# Shaping a minibinder against a folate-binding domain protein

The surface this binder covers is a patchwork of strands and loops, with hydrophobic side chains interspersed among arginines and aspartates. It belongs to an aminomethyltransferase folate-binding domain-containing protein from Rhodobacterales, and the sequence may represent just one domain.

Target: MADPLILSAQNALPQGEAARLAGTAITVLPMARLTSLMAGRQVGDLAEALQRVYGLALPESGRSARNGTAEIKWFGHRHYLLIGADPAPLAQLAAMTDQSDAWATVLIEGPKARDVLARLCPLDLRAARFVPGATARSEIRHMMASVTRVSEDGFRLMVFRSMGQTLLSELRATLTMVAARPSA

Starting minibinder, 68 residues: SAAYSIPVTVSDPDSLVVRVDDPRVRVSRVRVERGRLYFDLEGLEPYKVYRLRLEAGGQSVTAYAASY

Here is the predicted structure of the unmutated complex.
Amino acid sequence: MADPLILSAQNALPQGEAARLAGTAITVLPMARLTSLMAGRQVGDLAEALQRVYGLALPESGRSARNGTAEIKWFGHRHYLLIGADPAPLAQLAAMTDQSDAWATVLIEGPKARDVLARLCPLDLRAARFVPGATARSEIRHMMASVTRVSEDGFRLMVFRSMGQTLLSELRATLTMVAARPSA
Amino acid sequence: SAAYSIPVTVSDPDSLVVRVDDPRVRVSRVRVERGRLYFDLEGLEPYKVYRLRLEAGGQSVTAYAASY
Repeated sequence: MADPLILSAQNALPQGEAARLAGTAITVLPMARLTSLMAGRQVGDLAEALQRVYGLALPESGRSARNGTAEIKWFGHRHYLLIGADPAPLAQLAAMTDQSDAWATVLIEGPKARDVLARLCPLDLRAARFVPGATARSEIRHMMASVTRVSEDGFRLMVFRSMGQTLLSELRATLTMVAARPSA
Repeated sequence: SAAYSIPVTVSDPDSLVVRVDDPRVRVSRVRVERGRLYFDLEGLEPYKVYRLRLEAGGQSVTAYAASY
């Protein structure tokens, strides 16, 4: 029998650019390796290993750290998300859960990105308080979300996989509304 | 390099090959363990979506990956 190749990690959303309007783009980011790390009594050893193995500092609350394609971000009390890296070197230093299939991830980037998010999210996204590398667990509408500022006007948004289509619909609708308004 | 994992079903895991539609990207550490394909990609640009081809036994599936 021919050997079927099944890709059950089929992306929760269509790939690529989902919308572009008024210089602002909504882009689906498909797969990346995501590992939840729950820190315990060995948090000092975890921090040391992160630096030694990945060149990453263990981030303070509300921050992320990045080195090349590897990132670690604060994800809640004693909870971190390792992104784009093999977690095996950390196995004895934190409780680990593979979450690569748990999230739908979207990038919104451009001059209207903050205006869109301001209508959907209670976070204070003003540049002085939420600088690049800042991250927070919040809500987008009523969807639990992780929001990370990744560039001057870019935001990476993560919601549970089952909510991905809803997130995309809300972002598209809100961008359309924001883009139709006259500039102040 | 960036690490990836994807659920997969394949009769002959050793025949599985990962190809990327960007000649500057290198694939390494390809293996199948407990129903998951693992591999690394080198040479990625941030926030770029890469088209992959997963090939085994004359069959091919397209997948997408991103550097976050």

The binder's first strand runs from target Thr69 and Gly84, past Met31, to Leu5. Its seventh strand crosses target Pro30, and its terminal Tyr68 lies among target Leu29, Ala32 and Ile83. Binder Arg36 pairs with target Asp98 and Asp101.

All structures and shifts in binding here come from computation, not experiment. Each mutant changes binder residues in the template, the best design so far, and is compared with it.

## 1. Positions 3 and 66

With alanine 3 changed to lysine and alanine 66 to leucine, computed binding goes down sharply. In the template, Ala3 makes backbone hydrogen bonds with target Arg33 and Gly84, and Ala66 does so with target Met31. The mutant cannot be placed reliably. Where backbones approach this closely, larger side chains may not fit.

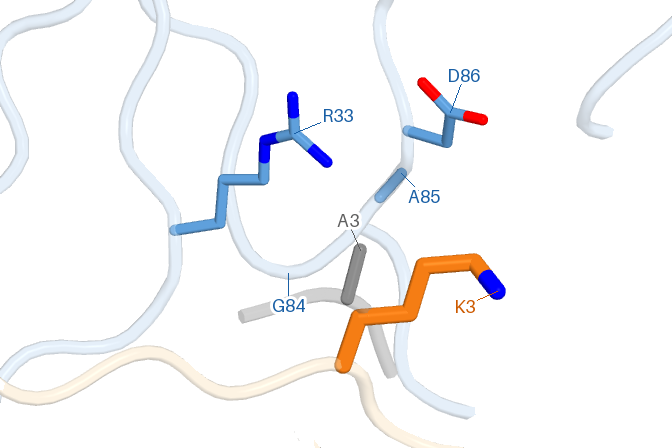
Alanine 3 to lysine, with the old side chain gray, the new one orange, and target Arg33, Gly84, Ala85 and Asp86 blue. These views use one predicted model apiece and draw its polar contacts as dashes; the text goes by what most predictions agree on, which may be fewer bonds.

## 2. Positions 8 and 36

Changing valine 8 to glutamate and arginine 36 to methionine is predicted to destabilize the complex greatly. Val8 only grazes target Ile6, but Arg36, on the fifth strand, forms salt bridges with target Asp98 and Asp101. Neutral methionine cannot replace these, which may explain why no dependable complex emerges.

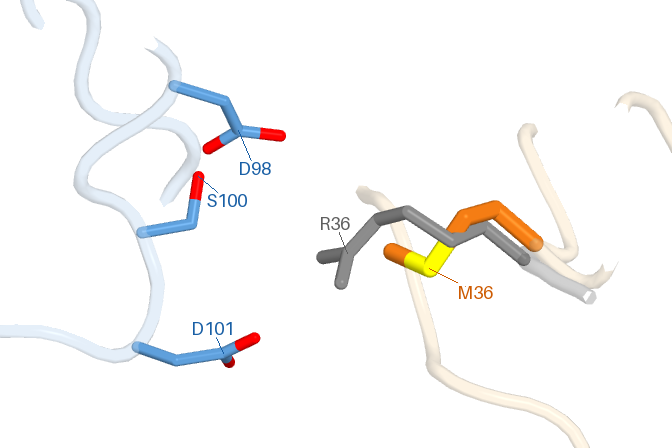
Arginine 36 to methionine, overlaid on the template's pose beside target Asp98, Ser100 and Asp101.

## 3. Positions 44 and 64

Leucine 44 to valine and tyrosine 64 to tryptophan together give much higher predicted affinity. Loop residue 44, previously without a steady contact, now brushes target Thr69. Trp64 rests against target Gln15 and Pro30, as tyrosine does, and binder Leu16 gains contact with target Leu5. The broader ring or a subtle reseating may help, but neither change is tested alone. This mutant becomes the template.

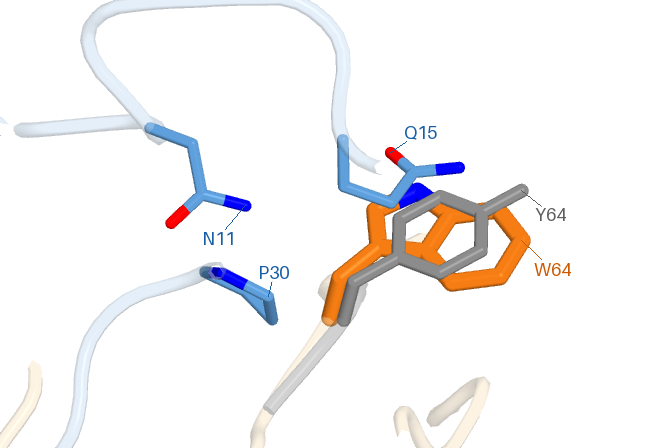
Tyrosine 64 to tryptophan, with target Asn11, Gln15 and Pro30.

## 4. Positions 9 and 38

Threonine 9 to alanine, paired with tyrosine 38 to histidine, is predicted to diminish binding severely. The template's Thr9 shares a backbone hydrogen bond with target Ile6, while its Tyr38 lies against target Arg33. The mutant's placement is uncertain. Alanine favors strands less than threonine does, and histidine offers a smaller ring, so either could contribute.

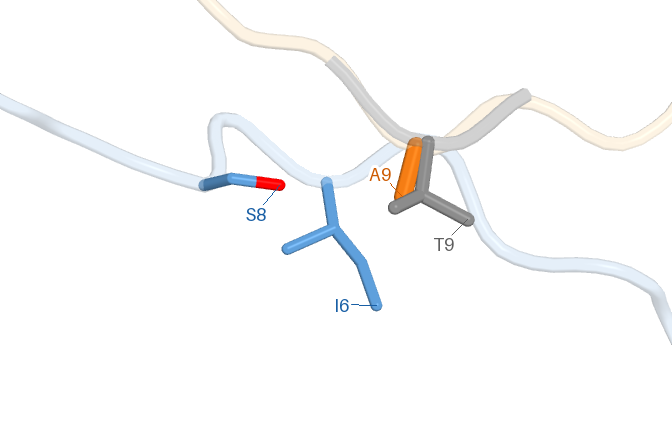
Threonine 9 to alanine, overlaid on the template's pose near target Ile6 and Ser8.

## 5. Positions 36 and 64

Predicted affinity is far lower after changing arginine 36 to asparagine and tryptophan 64 to tyrosine. No trustworthy arrangement is found. Tyrosine already fits against target Gln15 and Pro30 in the starting design, so suspicion leans toward short, neutral asparagine, which cannot form salt bridges with target Asp98 and Asp101.

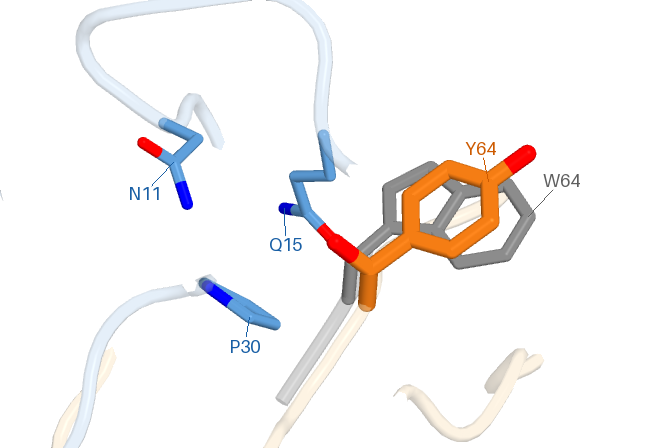
Tryptophan 64 to tyrosine, beside target Asn11, Gln15 and Pro30.

## 6. Positions 1 and 47

This mutant changes serine 1 to histidine and tyrosine 47 to arginine, and computed binding drops steeply. In the template, Ser1 hydrogen-bonds through its backbone to target Thr69. Tyr47, on the sixth strand, covers target Leu29, Leu107 and Val150 and hydrogen-bonds to target Arg156. The mutant has no clear docking position, perhaps because arginine suits neither a hydrophobic patch nor a positive neighbor.

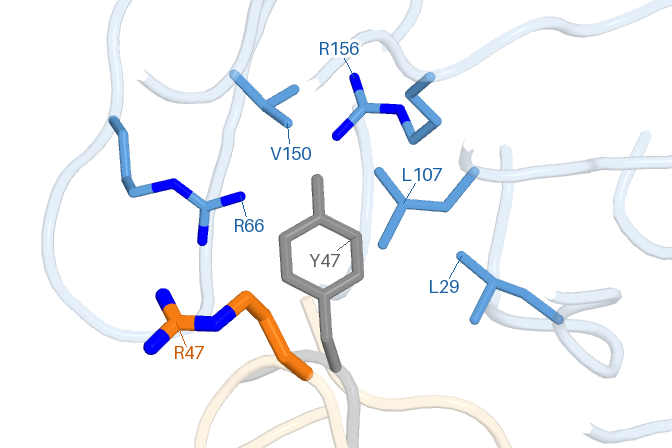
Tyrosine 47 to arginine, overlaid on the template's pose among target Leu29, Arg66, Leu107, Val150 and Arg156.

## 7. Positions 6 and 66

Isoleucine 6 to valine with alanine 66 to lysine is predicted to destabilize the complex markedly. In this template Ile6 only skims target Leu7 and Ala9, while Ala66 sits against target Pro30. The mutant's contacts cannot be assigned reliably, though a long, charged lysine seems the more disruptive change.

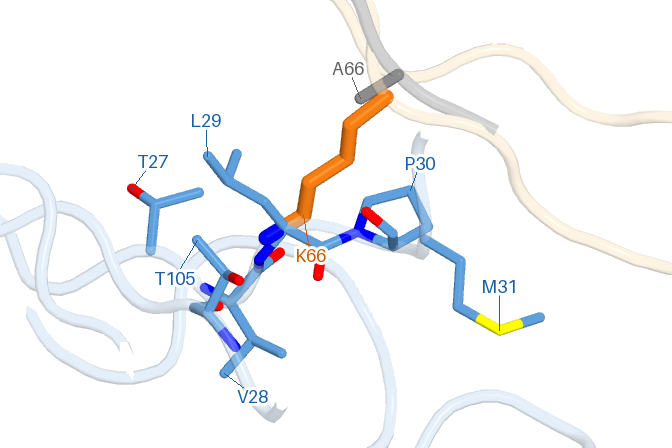
Alanine 66 to lysine, overlaid on the template's pose by target Leu29, Pro30, Met31 and Thr105.

## 8. Positions 4 and 38

Changing tyrosine 4 to tryptophan and tyrosine 38 to aspartate sends computed binding far down. Residue 4 shifts from target Ala32 to Thr69, and residue 38 trades packing against target Arg33 for a salt bridge with it. Binder Tyr68 gains contacts, but hydrogen bonds from binder Ser1 to target Thr69 and binder Ser5 to target Asp98 disappear. An added charge pair apparently cannot offset the lost ring and disturbed first strand.

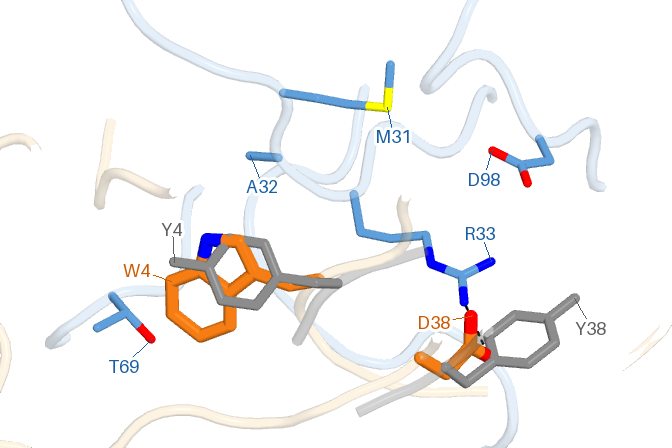
Tyrosine 4 to tryptophan and tyrosine 38 to aspartate, with target Ala32, Arg33, Thr69 and Asp98.

## 9. Positions 64 and 65

Tryptophan 64 to alanine and alanine 65 to valine are together predicted to boost binding. Ala64 still meets target Gln15 and Pro30, residue 65 remains at the fringe of target Pro30 and Met31, and binder Ala3 loses its contacts with target Arg33. These contacts do not explain the gain, although valine may steady the seventh strand. Both changes enter the template.

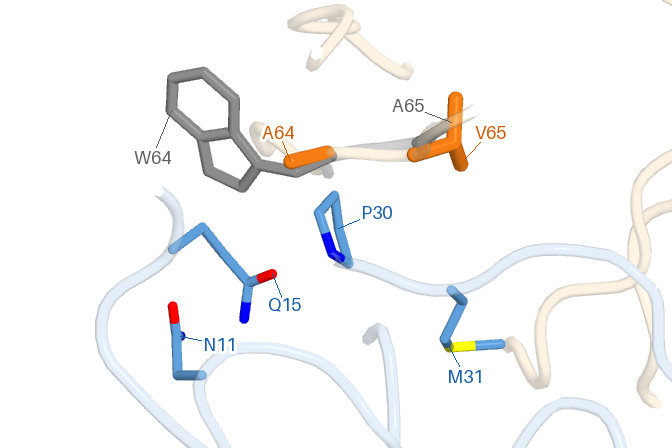
Tryptophan 64 to alanine and alanine 65 to valine, near target Asn11, Gln15, Pro30 and Met31.

## 10. Positions 63 and 68

With alanine 63 changed to aspartate and tyrosine 68 to histidine, predicted affinity is much lower. Residue 63 stays peripheral, near target Gln10. His68 keeps most of tyrosine's contacts but loses the hydrogen bond to target Thr105, and a backbone hydrogen bond replaces its packing against target Arg156. The shorter ring may fill this site less well, and the new aspartate could carry its own cost.

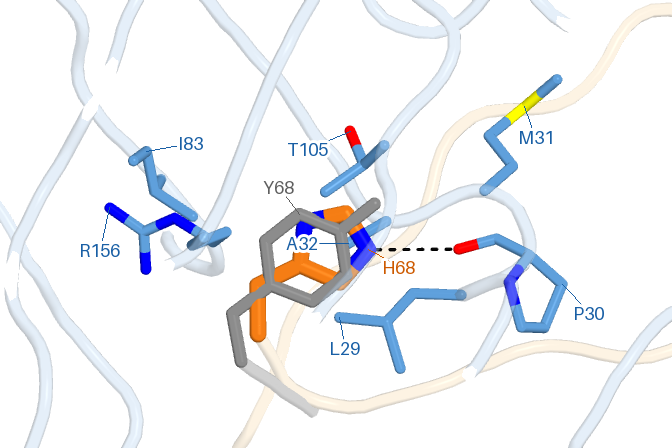
Tyrosine 68 to histidine, among target Leu29, Ala32, Ile83, Thr105 and Arg156.

## 11. Positions 3 and 64

A large fall in computed binding follows alanine 3 to leucine and alanine 64 to asparagine. The template's Ala3 nestles against target Gly84, Ala85 and Asp86, and its Ala64 against target Gln15 and Pro30. The mutant finds no convincing fit. Leucine may crowd the target loop, while asparagine may weaken the binder's strand.

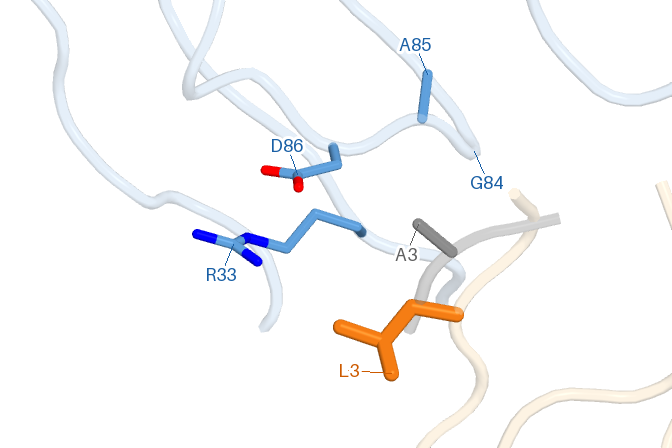
Alanine 3 to leucine, beside target Arg33, Gly84, Ala85 and Asp86.

## 12. Positions 16 and 64

Changing leucine 16 to methionine and alanine 64 to tryptophan makes computed binding go up. Loop residue 16 loosens its contact with target Leu5, while Trp64 keeps the packing against target Gln15 and Pro30 and adds a backbone hydrogen bond to target Asn11. Tryptophan may work well beside binder Val65, though methionine's share is unknown. The template now carries both changes.

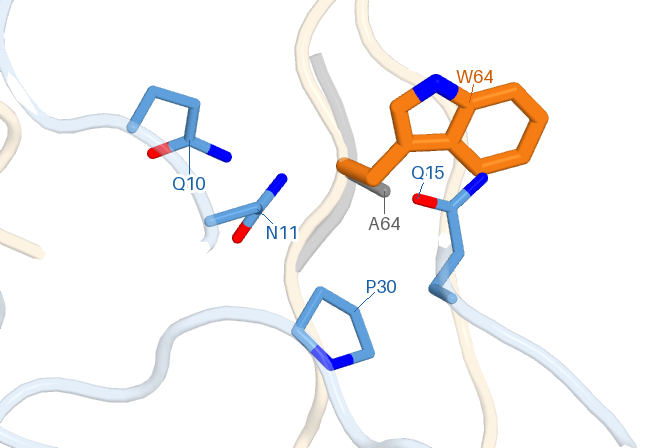
Alanine 64 to tryptophan, with target Gln10, Asn11, Gln15 and Pro30.

## 13. Positions 5 and 66

Serine 5 to lysine plus alanine 66 to leucine is predicted to diminish binding greatly. The template's Ser5 touches target Arg33 and hydrogen-bonds to target Asp98, and its Ala66 lies along target Pro30 and Met31. No reliable complex results. Lysine might be repelled by that arginine, and leucine again may be too bulky.

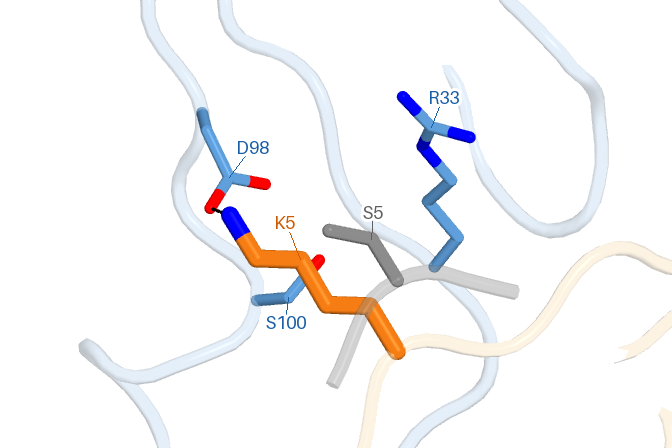
Serine 5 to lysine, near target Arg33, Asp98 and Ser100.

## 14. Positions 64 and 68

Predicted affinity is far lower for tryptophan 64 to arginine with tyrosine 68 to arginine. Both aromatic rings around target Pro30 are gone, and the binder's position becomes uncertain. Arg68 would bring positive charge toward the target's hydrophobic Leu29 and Ile83 and its positive Arg156, a plausible mismatch.

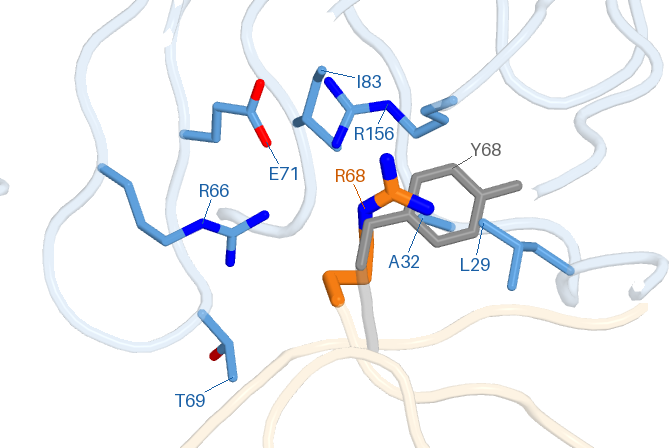
Tyrosine 68 to arginine, among target Leu29, Ala32, Arg66, Ile83 and Arg156.

## 15. Positions 3 and 66

Alanine 3 to valine, combined with alanine 66 to methionine, is predicted to destabilize the complex strongly. The template's alanines make backbone hydrogen bonds with target Gly84 and Met31, respectively, whereas the mutant cannot be docked with confidence. Both replacements are nonpolar, which suggests a problem of size or shape at one or both sites.

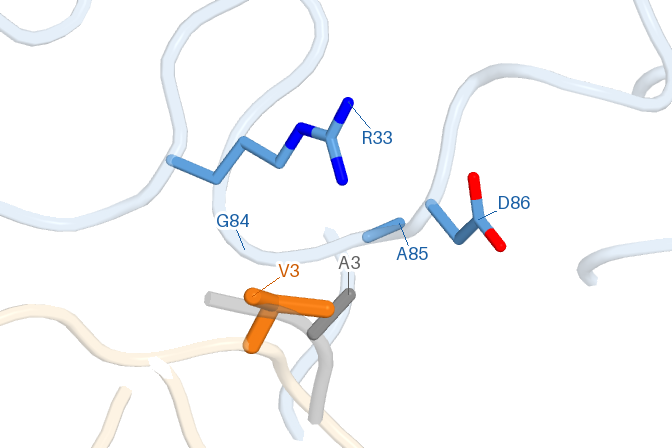
Alanine 3 to valine, beside target Arg33, Gly84, Ala85 and Asp86.

## 16. Positions 64 and 68

With tryptophan 64 changed to arginine and tyrosine 68 to histidine, computed binding goes down heavily. Arg64 still reaches target Gln15 and Pro30, but His68 lacks the hydrogen bond to target Thr105. Bonds from binder Tyr47 to target Arg156 and binder Ala66 to target Met31 also vanish. Mutant 14 differs only at position 68, so histidine seems to preserve the docking better than arginine does.

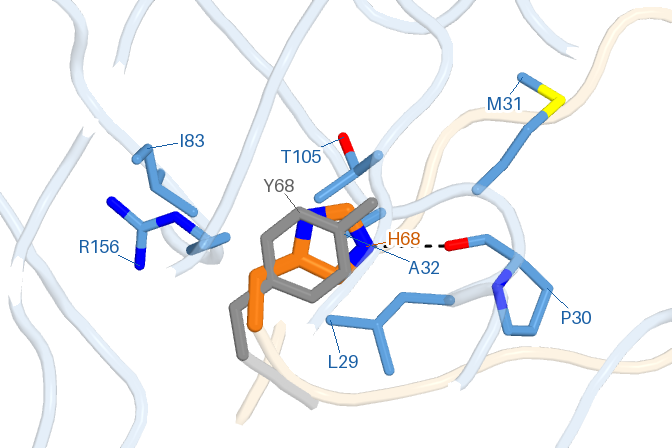
Tyrosine 68 to histidine, with target Leu29, Pro30, Met31, Thr105 and Arg156.

## 17. Positions 3 and 7

Changing alanine 3 to proline and proline 7 to lysine leaves predicted affinity much lower. The template's Pro7 fits against target Ser8, Ala9 and Asp101, with a backbone hydrogen bond to that serine. The mutant has no well-defined placement. Lysine may lose this compact fit, and proline, lacking an amide hydrogen, may upset the pairing of position 3 with target Gly84.

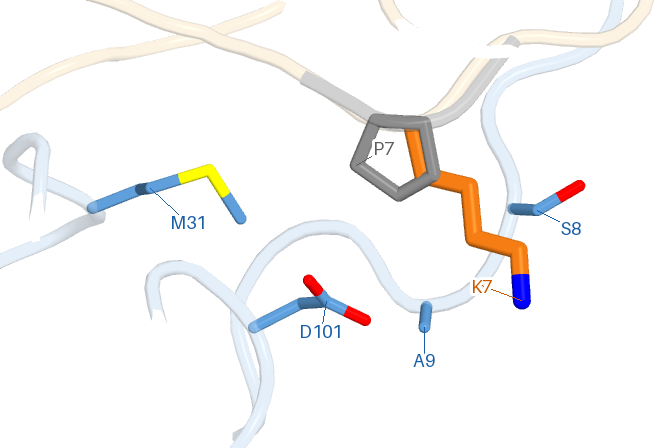
Proline 7 to lysine, overlaid on the template's pose near target Ser8, Ala9, Met31 and Asp101.

## The resulting design and what the target wants

Mutant 12 is the best overall, with a confidently modelled interface and much higher predicted affinity than the start. Its net changes are leucine 16 to methionine, leucine 44 to valine, tyrosine 64 to tryptophan and alanine 65 to valine.

Final sequence: SAAYSIPVTVSDPDSMVVRVDDPRVRVSRVRVERGRLYFDLEGVEPYKVYRLRLEAGGQSVTAWVASY

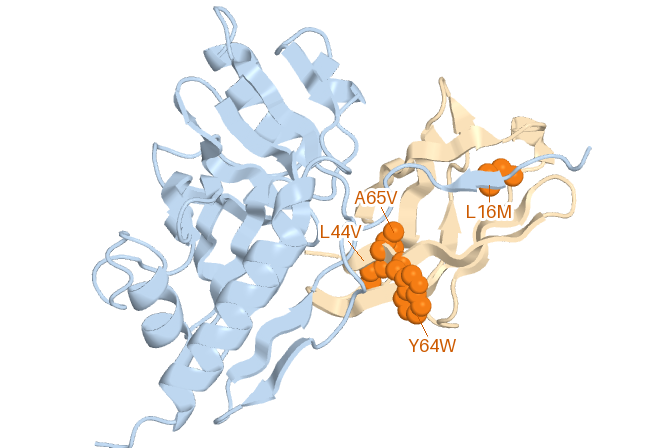
The whole final complex, with the target pale blue, the binder pale orange and side chains that differ from the start as orange spheres.

Because the changes come in pairs, preferences at single positions are inferences. The predictions favor close backbone pairing along the binder's first and seventh strands, with small alanines at 3 and 66, serine at 5, proline at 7 and threonine at 9. They favor a positive arginine at 36, facing target Asp98 and Asp101. They also favor tyrosines at 38, against target Arg33, and at 47 and 68, where each covers hydrophobic surface while hydrogen-bonding to target Arg156 or Thr105, respectively.

Binder position 64 is more accommodating, since both alanine and tryptophan appear in mutants with higher predicted affinity. The preferred combination is tryptophan there, with valines at 44 and 65 and methionine at 16. The predictions argue against extra bulk at 3 or 66, a neutral residue at 36, and histidine or charged side chains in place of the interface tyrosines.